The target was a type II toxin-antitoxin system HicB family antitoxin from Pseudonocardiaceae.

Target sequence: MKTYQAKAVREDGWWVVHVDGIGVTQGRSVAEARRMAPDLVAAVLDVDVESVEVDVEFDLPCGATEKVREARDATRRAAEVQQEAAEQQRRVVKQLKASGLSGTDVAAILGVSTQRVSQLARDRVTS

Starting minibinder sequence: MTKEEKIRITLEAIAPVDGRLVAYQARLAQVDPDSDEGKELRRKIARAKRMLAMAFRLLWRVLAA

In silico complex, binder last:
């Protein structure tokens, strides 16, 4: 509906949230600060809180914003690599079983549990 | 922000919310509290009280600093 801009500044153990054109509120956590901002607007203007959106920018310590983004990107890349490895293992399991190898032998070759081999082969009818 | 600026901004935010709270309480006394309007007024009162509690807490921390 209508979007307000706000900036949250860390002050003496609290987040102080300045909502442009409205006023100030606070919260002990990021989550609480995000909840209090639209509540402030709704109370001050006497409007439905559901009709209010507040875009709260949190003022992080110097350089922390970029480092947080870098850490999240690294986690995403690691998850992608892990998914690709699981897909490759699934293909190998299916190929080896199709060649007549037992699930026990496949597990030994791949260095994984027989339970893991069963999971990787699961998209087949009857294992 | 300076201490004086924090105090001024907080007081400016408190006044309209306090006015809303007083108006809501006065209106609630005139309506059936279990009506749709009465229930909505109670929600607005709870929100206003929460906002004021947080604003006064901020003000106290600024004054104590």
């Amino acid at each position: 509906m209508k979007t307000y801009q706000a900036k949250a500044v860390r002050e003496d153990g609290w987040w102080v949230v300045h909502v442009d054109g409205i006023g100030v509120t606070q919260g002990r956590s990021v989550a609480e600060a995000r909840r209090m901002a639209p509540d402030l607007v709704a109370a001050v203007l006497d409007v439905d809180v559901e009709s209010v959106e507040v875009d709260v920018e949190f003022d992080l310590p110097c350089g922390a914003t970029e480092k947080v983004r870098e850490a999240r990107d690294a986690t995403r890349r690691a998850a992608e690599v892990q998914q690709e490895a699981a897909e490759q293992q699934r293909r190998v399991v299916k190929q080896l079983k199709a060649s007549g190898l037992s699930g026990t032998d496949v597990a030994a070759i791949l260095g994984v549990s027989t339970q893991r081999v069963s999971q990787l082969a699961r998209d087949r009818v009857t294992s | 922000m300076t201490k004086e600026e924090k105090i001024r901004i907080t007081l400016e935010a408190i006044a309209p919310v306090d006015g809303r709270l007083v108006a809501y309480q006065a209106r609630l006394a005139q309506v059936d509290p279990d009506s749709d309007e009465g229930k909505e007024l109670r929600r607005k009162i709870a929100r206003a009280k929460r906002m004021l509690a947080m604003a006064f807490r901020l003000l106290w921390r600024v004054l104590a600093a």

Every structure described here was predicted, and every statement about binding rests on a computed assessment of the interface, not on a measurement.

The first step made two changes to the binder, R20V and R50A, after which it was predicted to bind far less tightly than the starting design. Binder R20, in the first helix, had rested against target D46, while R50, in the second, had only grazed target D39. The variant could not be placed reliably on the target. Removing two positive charges near these aspartates may have been costly, but the two effects could not be separated. The starting design remained the parent sequence, the best so far and the basis for the next change.

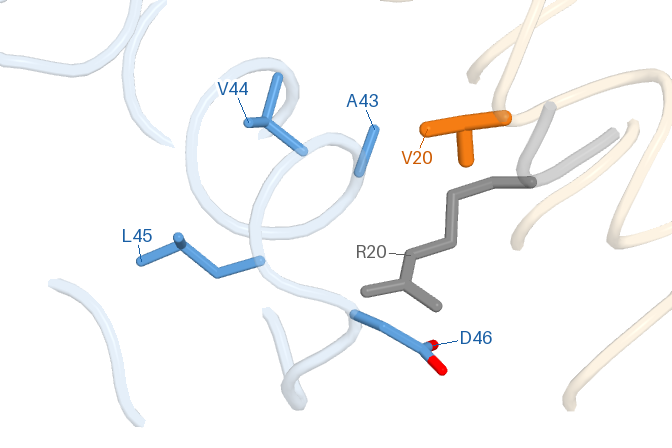
R20V beside target A43, V44, L45 and D46, with the old side chain in gray, the new one in orange and target residues in blue. Dashes in these pictures mark polar contacts in a single prediction; a bond that most other predictions lack is treated as absent in the text.

The second step introduced I9V, and this variant was expected to bind about as tightly as the parent sequence. Both isoleucine and valine lay against target V24, suggesting that this hydrophobic contact from the first helix did not need the extra carbon. The change was not kept.

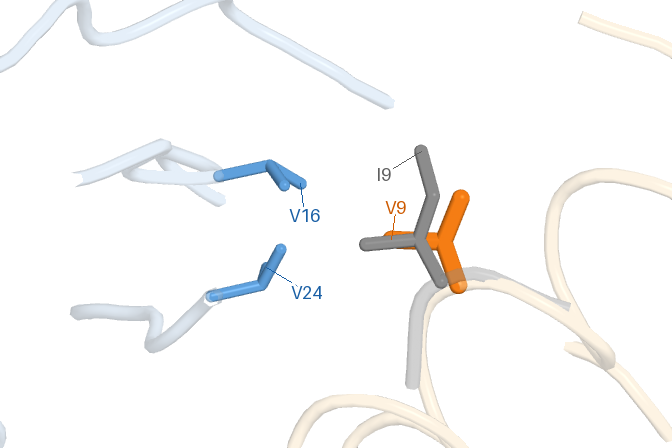
I9V near target V16 and V24, with the old binder laid onto the new pose.

The third step paired M1H with R20K, and the variant was predicted to be a weaker binder than the parent sequence. Binder M1 had contacted target H18, and R20 had contacted target D46. No dependable model of the new complex emerged, so the contacts could not show which change was responsible. Both were dropped.

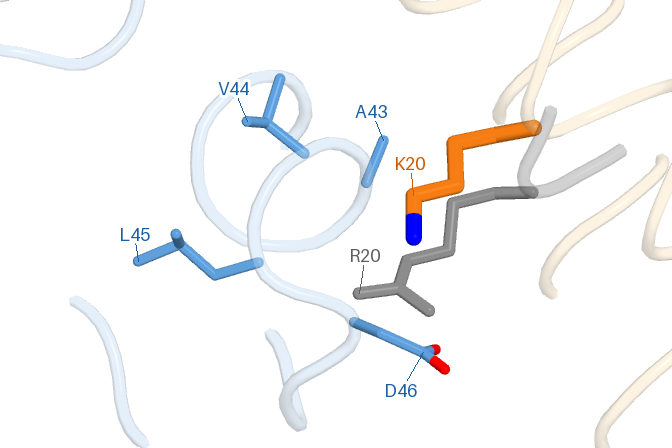
R20K alongside target A43, V44, L45 and D46.

Carrying R20E alone in the fourth step, the binder formed a far weaker predicted interaction than the parent sequence did. Its position on the target was uncertain, but the change put a carboxylate where arginine had met target D46. Repulsion between the two acidic side chains was a plausible cause, and R20 was retained.

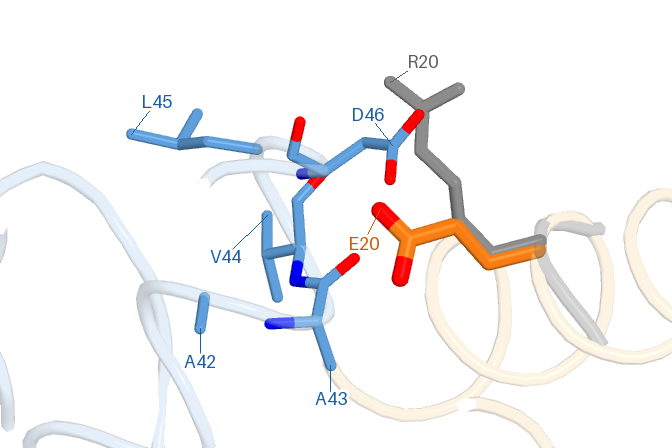
R20E with target residues A42 to D46, the variant laid onto the earlier design's pose.

Following R47L in the fifth step, the binder was predicted to hold the target less tightly. From the second helix, R47 had formed a salt bridge with target D39 and leaned on target V49. Leucine offered a nonpolar surface but neither the charge nor the reach of arginine, which may explain the loss, although the variant had no trustworthy pose to confirm it. The change was rejected.

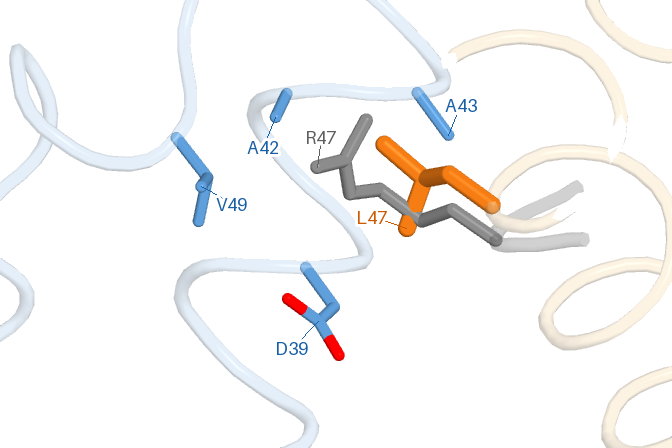
R47L among target D39, A42, A43 and V49.

The K6H variant of the sixth step was expected to bind more weakly than the parent sequence. Binder K6, early in the first helix, had made a salt bridge with target E11. Histidine, being shorter and mostly uncharged at neutral pH, was probably a poor partner for that glutamate. Its own contacts could not be established, and lysine stayed.

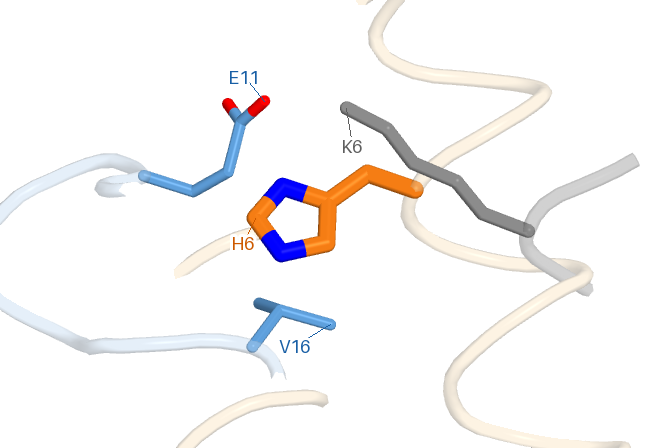
K6H next to target E11 and V16.

The seventh step set M51Q against the parent sequence, and the variant was computed to bind far more tightly. Binder M51, in the second helix, had sat against target M36, D39 and L40. Glutamine preserved the packing with D39 and L40 while adding hydrogen bonds to target T25, D39 and the backbone of M36. The site thus appeared to hold polar groups that methionine left unsatisfied and that an amide of similar length, able both to donate and to accept hydrogen bonds, could engage. Elsewhere, binder R47 gained a contact with target A42, and binder R61 a hydrogen bond to target Q26. The M51Q variant became the parent sequence.

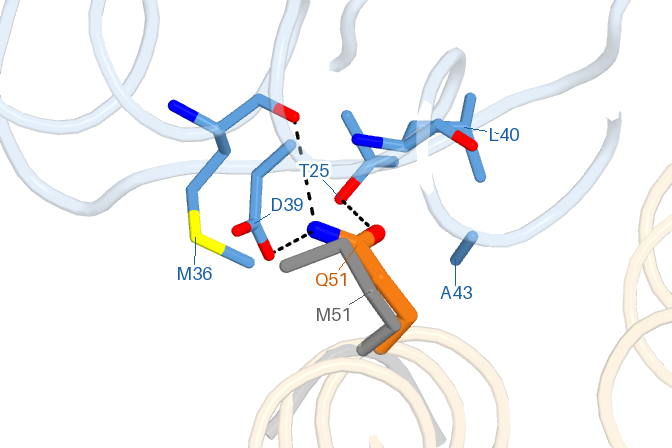
M51Q surrounded by target T25, M36, D39, L40 and A43.

With R47K added in the eighth step, the modelled interaction was far weaker than that of the new parent sequence. Binder R47 had bridged to target D39 while lying across A42, A43 and V49, and no reliable arrangement was found for the lysine variant. Since the charge was conserved, the site seemed to depend on the length of arginine or on its broad guanidinium group. R47 was kept.

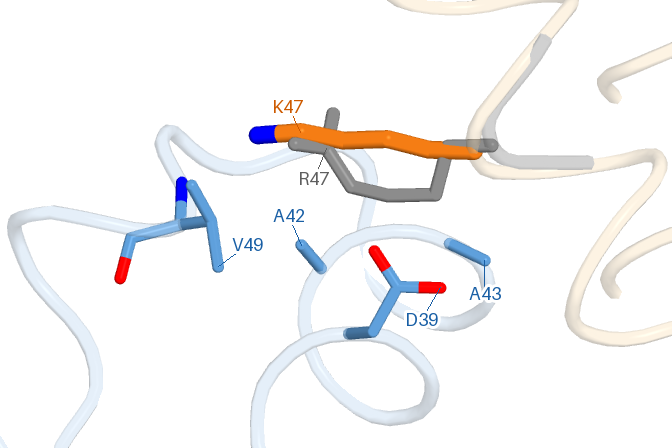
R47K with target D39, A42, A43 and V49, the variant superimposed on the earlier design's pose.

After I9M and R61A, made together in the ninth step, the binder was predicted to bind far less tightly. Methionine at position 9 maintained the contact with target V24 and also reached G23. Binder R61 had lain against target D12 and W14 and hydrogen-bonded to Q26, whereas alanine made no persistent contact. Binder R57 picked up a hydrogen bond to Q26, but binder L58 lost touch with target V16. The removal of R61 looked the likelier cause, although neither change was tested alone, and neither was carried forward.

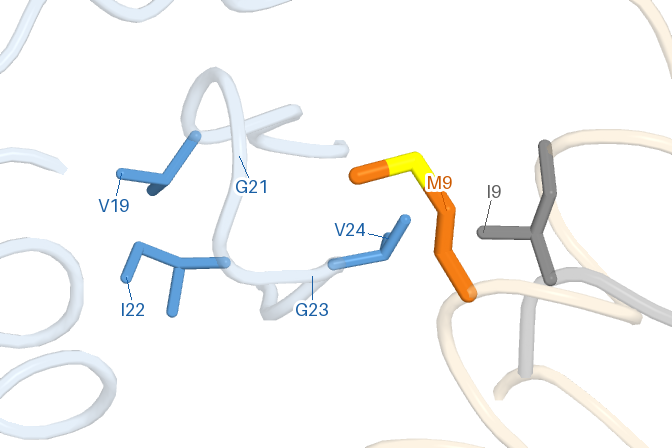
I9M near target V19, G21, I22, G23 and V24.

The tenth step combined A13T with R57N, giving a variant expected to bind more tightly than the parent sequence. In the first helix, A13 had only skimmed target G23 and V24. Threonine settled against both and formed a hydrogen bond to the V24 backbone, as a small hydroxyl-bearing side chain can do beside a strand. In the second helix, the contact of R57 with target W14 gave way to a hydrogen bond from N57 to target Q26. Binder R61 also gained a salt bridge with target D12. Either change or both could have produced the improvement, and the two joined M51Q in the parent sequence.

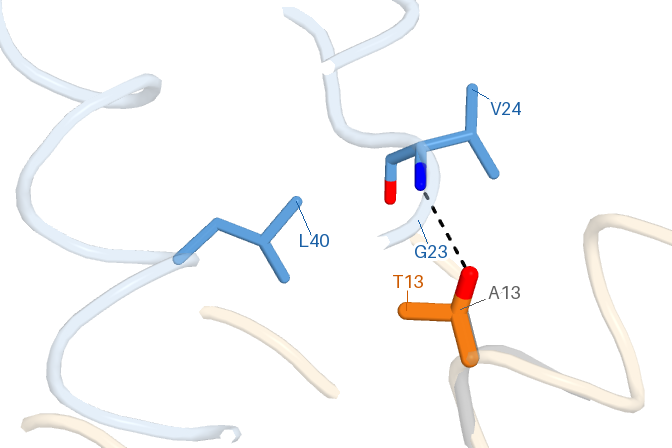
A13T beside target G23, V24 and L40.

In the eleventh step, the R20L variant and the parent sequence were predicted to bind about equally. By then binder R20 made a salt bridge with target D46 and a hydrogen bond to the backbone of target V44, while leucine simply rested on D46. Other contacts shifted: binder I9 gained target H18 and G23, and binder T10 gained V24, but T13 lost its packing with G23 and V24, and R61 its packing with D12. A positive charge at position 20 was evidently dispensable in this background. With no advantage, the change was left out.

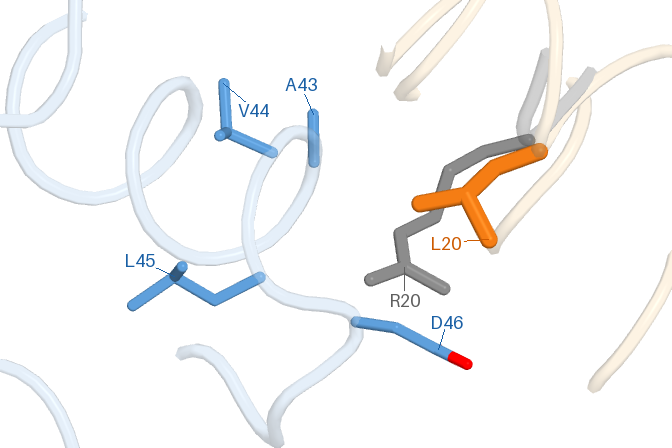
R20L alongside target A43, V44, L45 and D46.

Carrying I9V in the twelfth step, the binder had a computed interaction that roughly matched that of the parent sequence. As before, either side chain covered target V24, so the tolerance for valine held in both backgrounds. Isoleucine was retained.

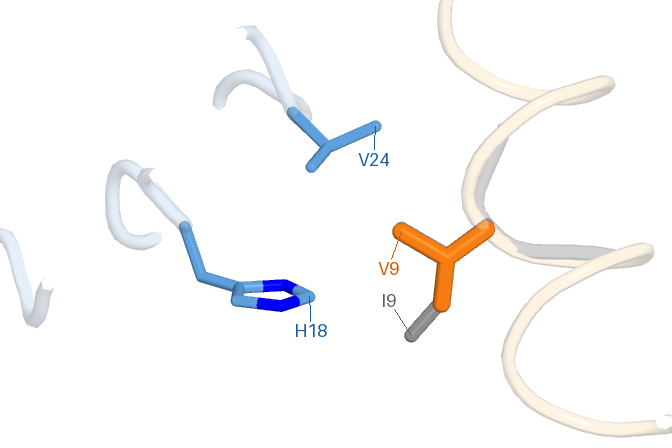
I9V next to target H18 and V24.

Following R20K, made alone in the thirteenth step, the binder was predicted to bind about as tightly as the parent sequence. Lysine lay against target V44 and D46 without the salt bridge or backbone hydrogen bond of arginine, again suggesting that those bonds added little. This did not prove M1H responsible for the third step's outcome, because the parent sequence had since changed. R20K was not adopted.

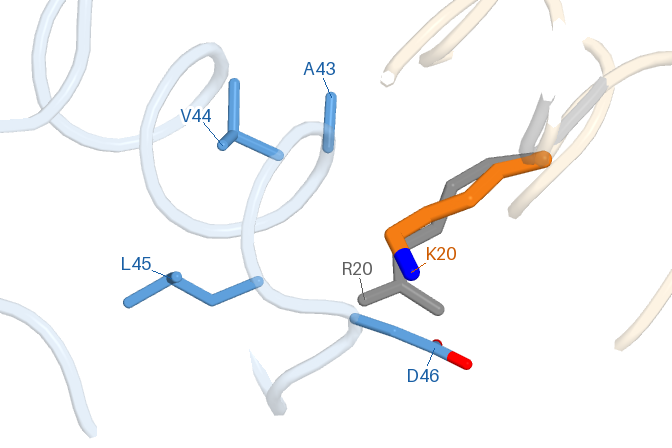
R20K shown with target residues A43 to D46.

The L58R variant of the fourteenth step was expected to bind about as well as the parent sequence. Leucine, late in the second helix, had touched target V16 and V24. Arginine kept the V16 contact and formed a salt bridge with target E11, to which binder R61 also gained a salt bridge and a backbone hydrogen bond. Meanwhile, binder T13 lost its contact with target G23, and binder V17 its contact with target V44. The polar gains may have balanced the lost packing, and L58 stayed.

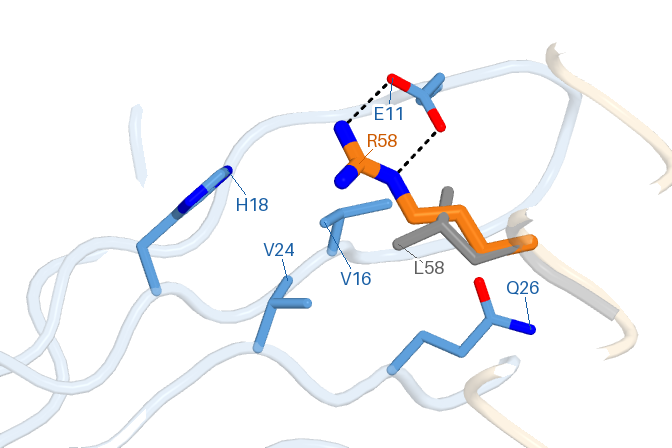
L58R among target E11, V16, H18, V24 and Q26.

The fifteenth step joined K44Y with R50V, and the variant was predicted to bind far more weakly than the parent sequence. Binder K44 had formed a salt bridge with target D46, and binder R50 another with target D39 while touching M36. The variant found no convincing placement. Losing two charge pairs from the second helix was a reasonable explanation, though the share of each remained unknown. Both changes were discarded.

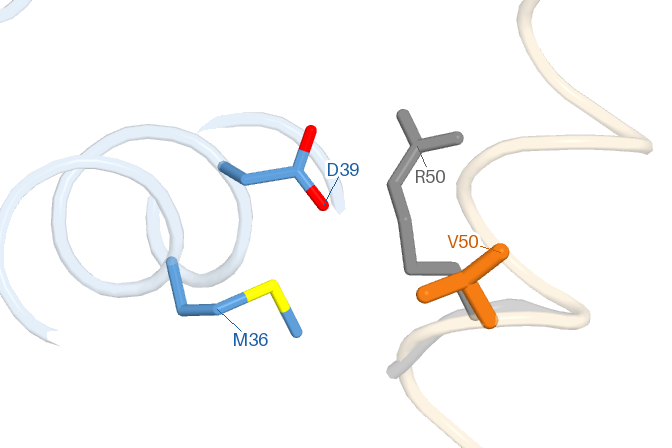
R50V with target M36 and D39, the variant laid onto the earlier design's pose.

With T13I and R47Q in the sixteenth step, the modelled interaction was far weaker than that of the parent sequence. Isoleucine lacked the hydroxyl that let binder T13 bond to the target V24 backbone, and glutamine lacked the charge that paired binder R47 with target D39. The new contacts could not be determined. The outcome agreed with the earlier sensitivity of position 47, but a contribution from T13I could not be excluded, and neither change was kept.

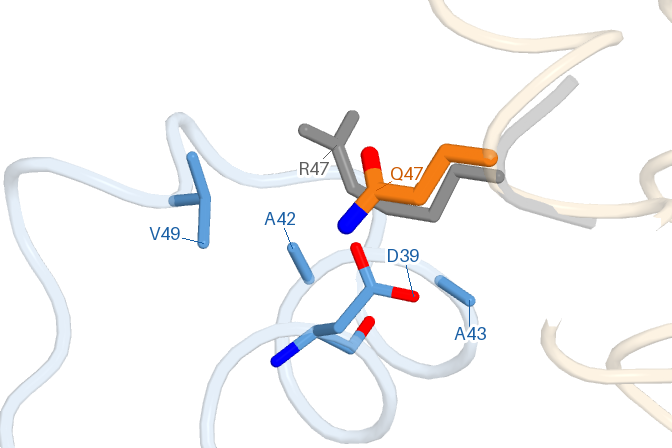
R47Q with target D39, A42, A43 and V49, the variant superimposed on the earlier design's pose.

The best design overall carried A13T, M51Q and R57N. Its interface was modelled with confidence, and it was predicted to bind far more tightly than the starting design.

Final sequence: MTKEEKIRITLETIAPVDGRLVAYQARLAQVDPDSDEGKELRRKIARAKRQLAMAFNLLWRVLAA

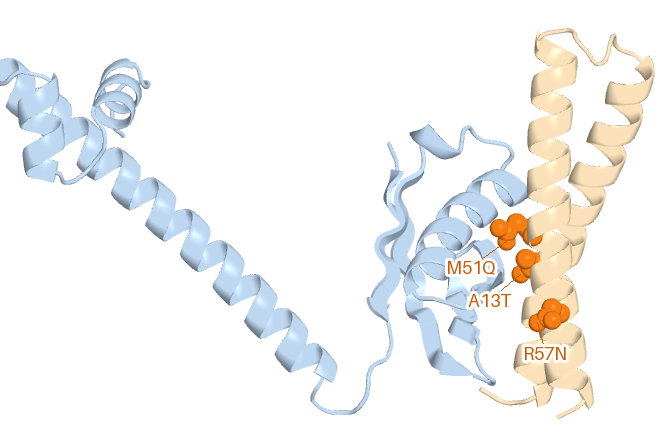
The whole final complex, with the target in pale blue, the binder in pale orange and the side chains that differ from the start as orange spheres.

Taken together, the predictions favored a binder that combined hydrogen-bonding side chains with basic residues facing the target's acidic ones. The clearest preferences were glutamine at binder position 51, engaging target T25, D39 and the M36 backbone, and arginine at 47, paired with target D39, where neither leucine nor lysine sufficed. Threonine at 13 and asparagine at 57, bonding to the target V24 backbone and to Q26, were favored as a pair. Lysine was preferred to histidine at 6, opposite target E11. Binder K44, R50 and R61, which met target D46, D39 and D12 respectively, also appeared worth preserving, though each was replaced only alongside another change.

Other binder positions allowed more latitude. Position 9 accepted isoleucine or valine against target V24, position 58 accepted leucine or arginine against target V16, and position 20 accepted arginine, lysine or leucine in the improved design. The predictions argued mainly against placing an acidic residue beside target D46, replacing R47, or stripping the second helix of the basic side chains that formed its salt bridges.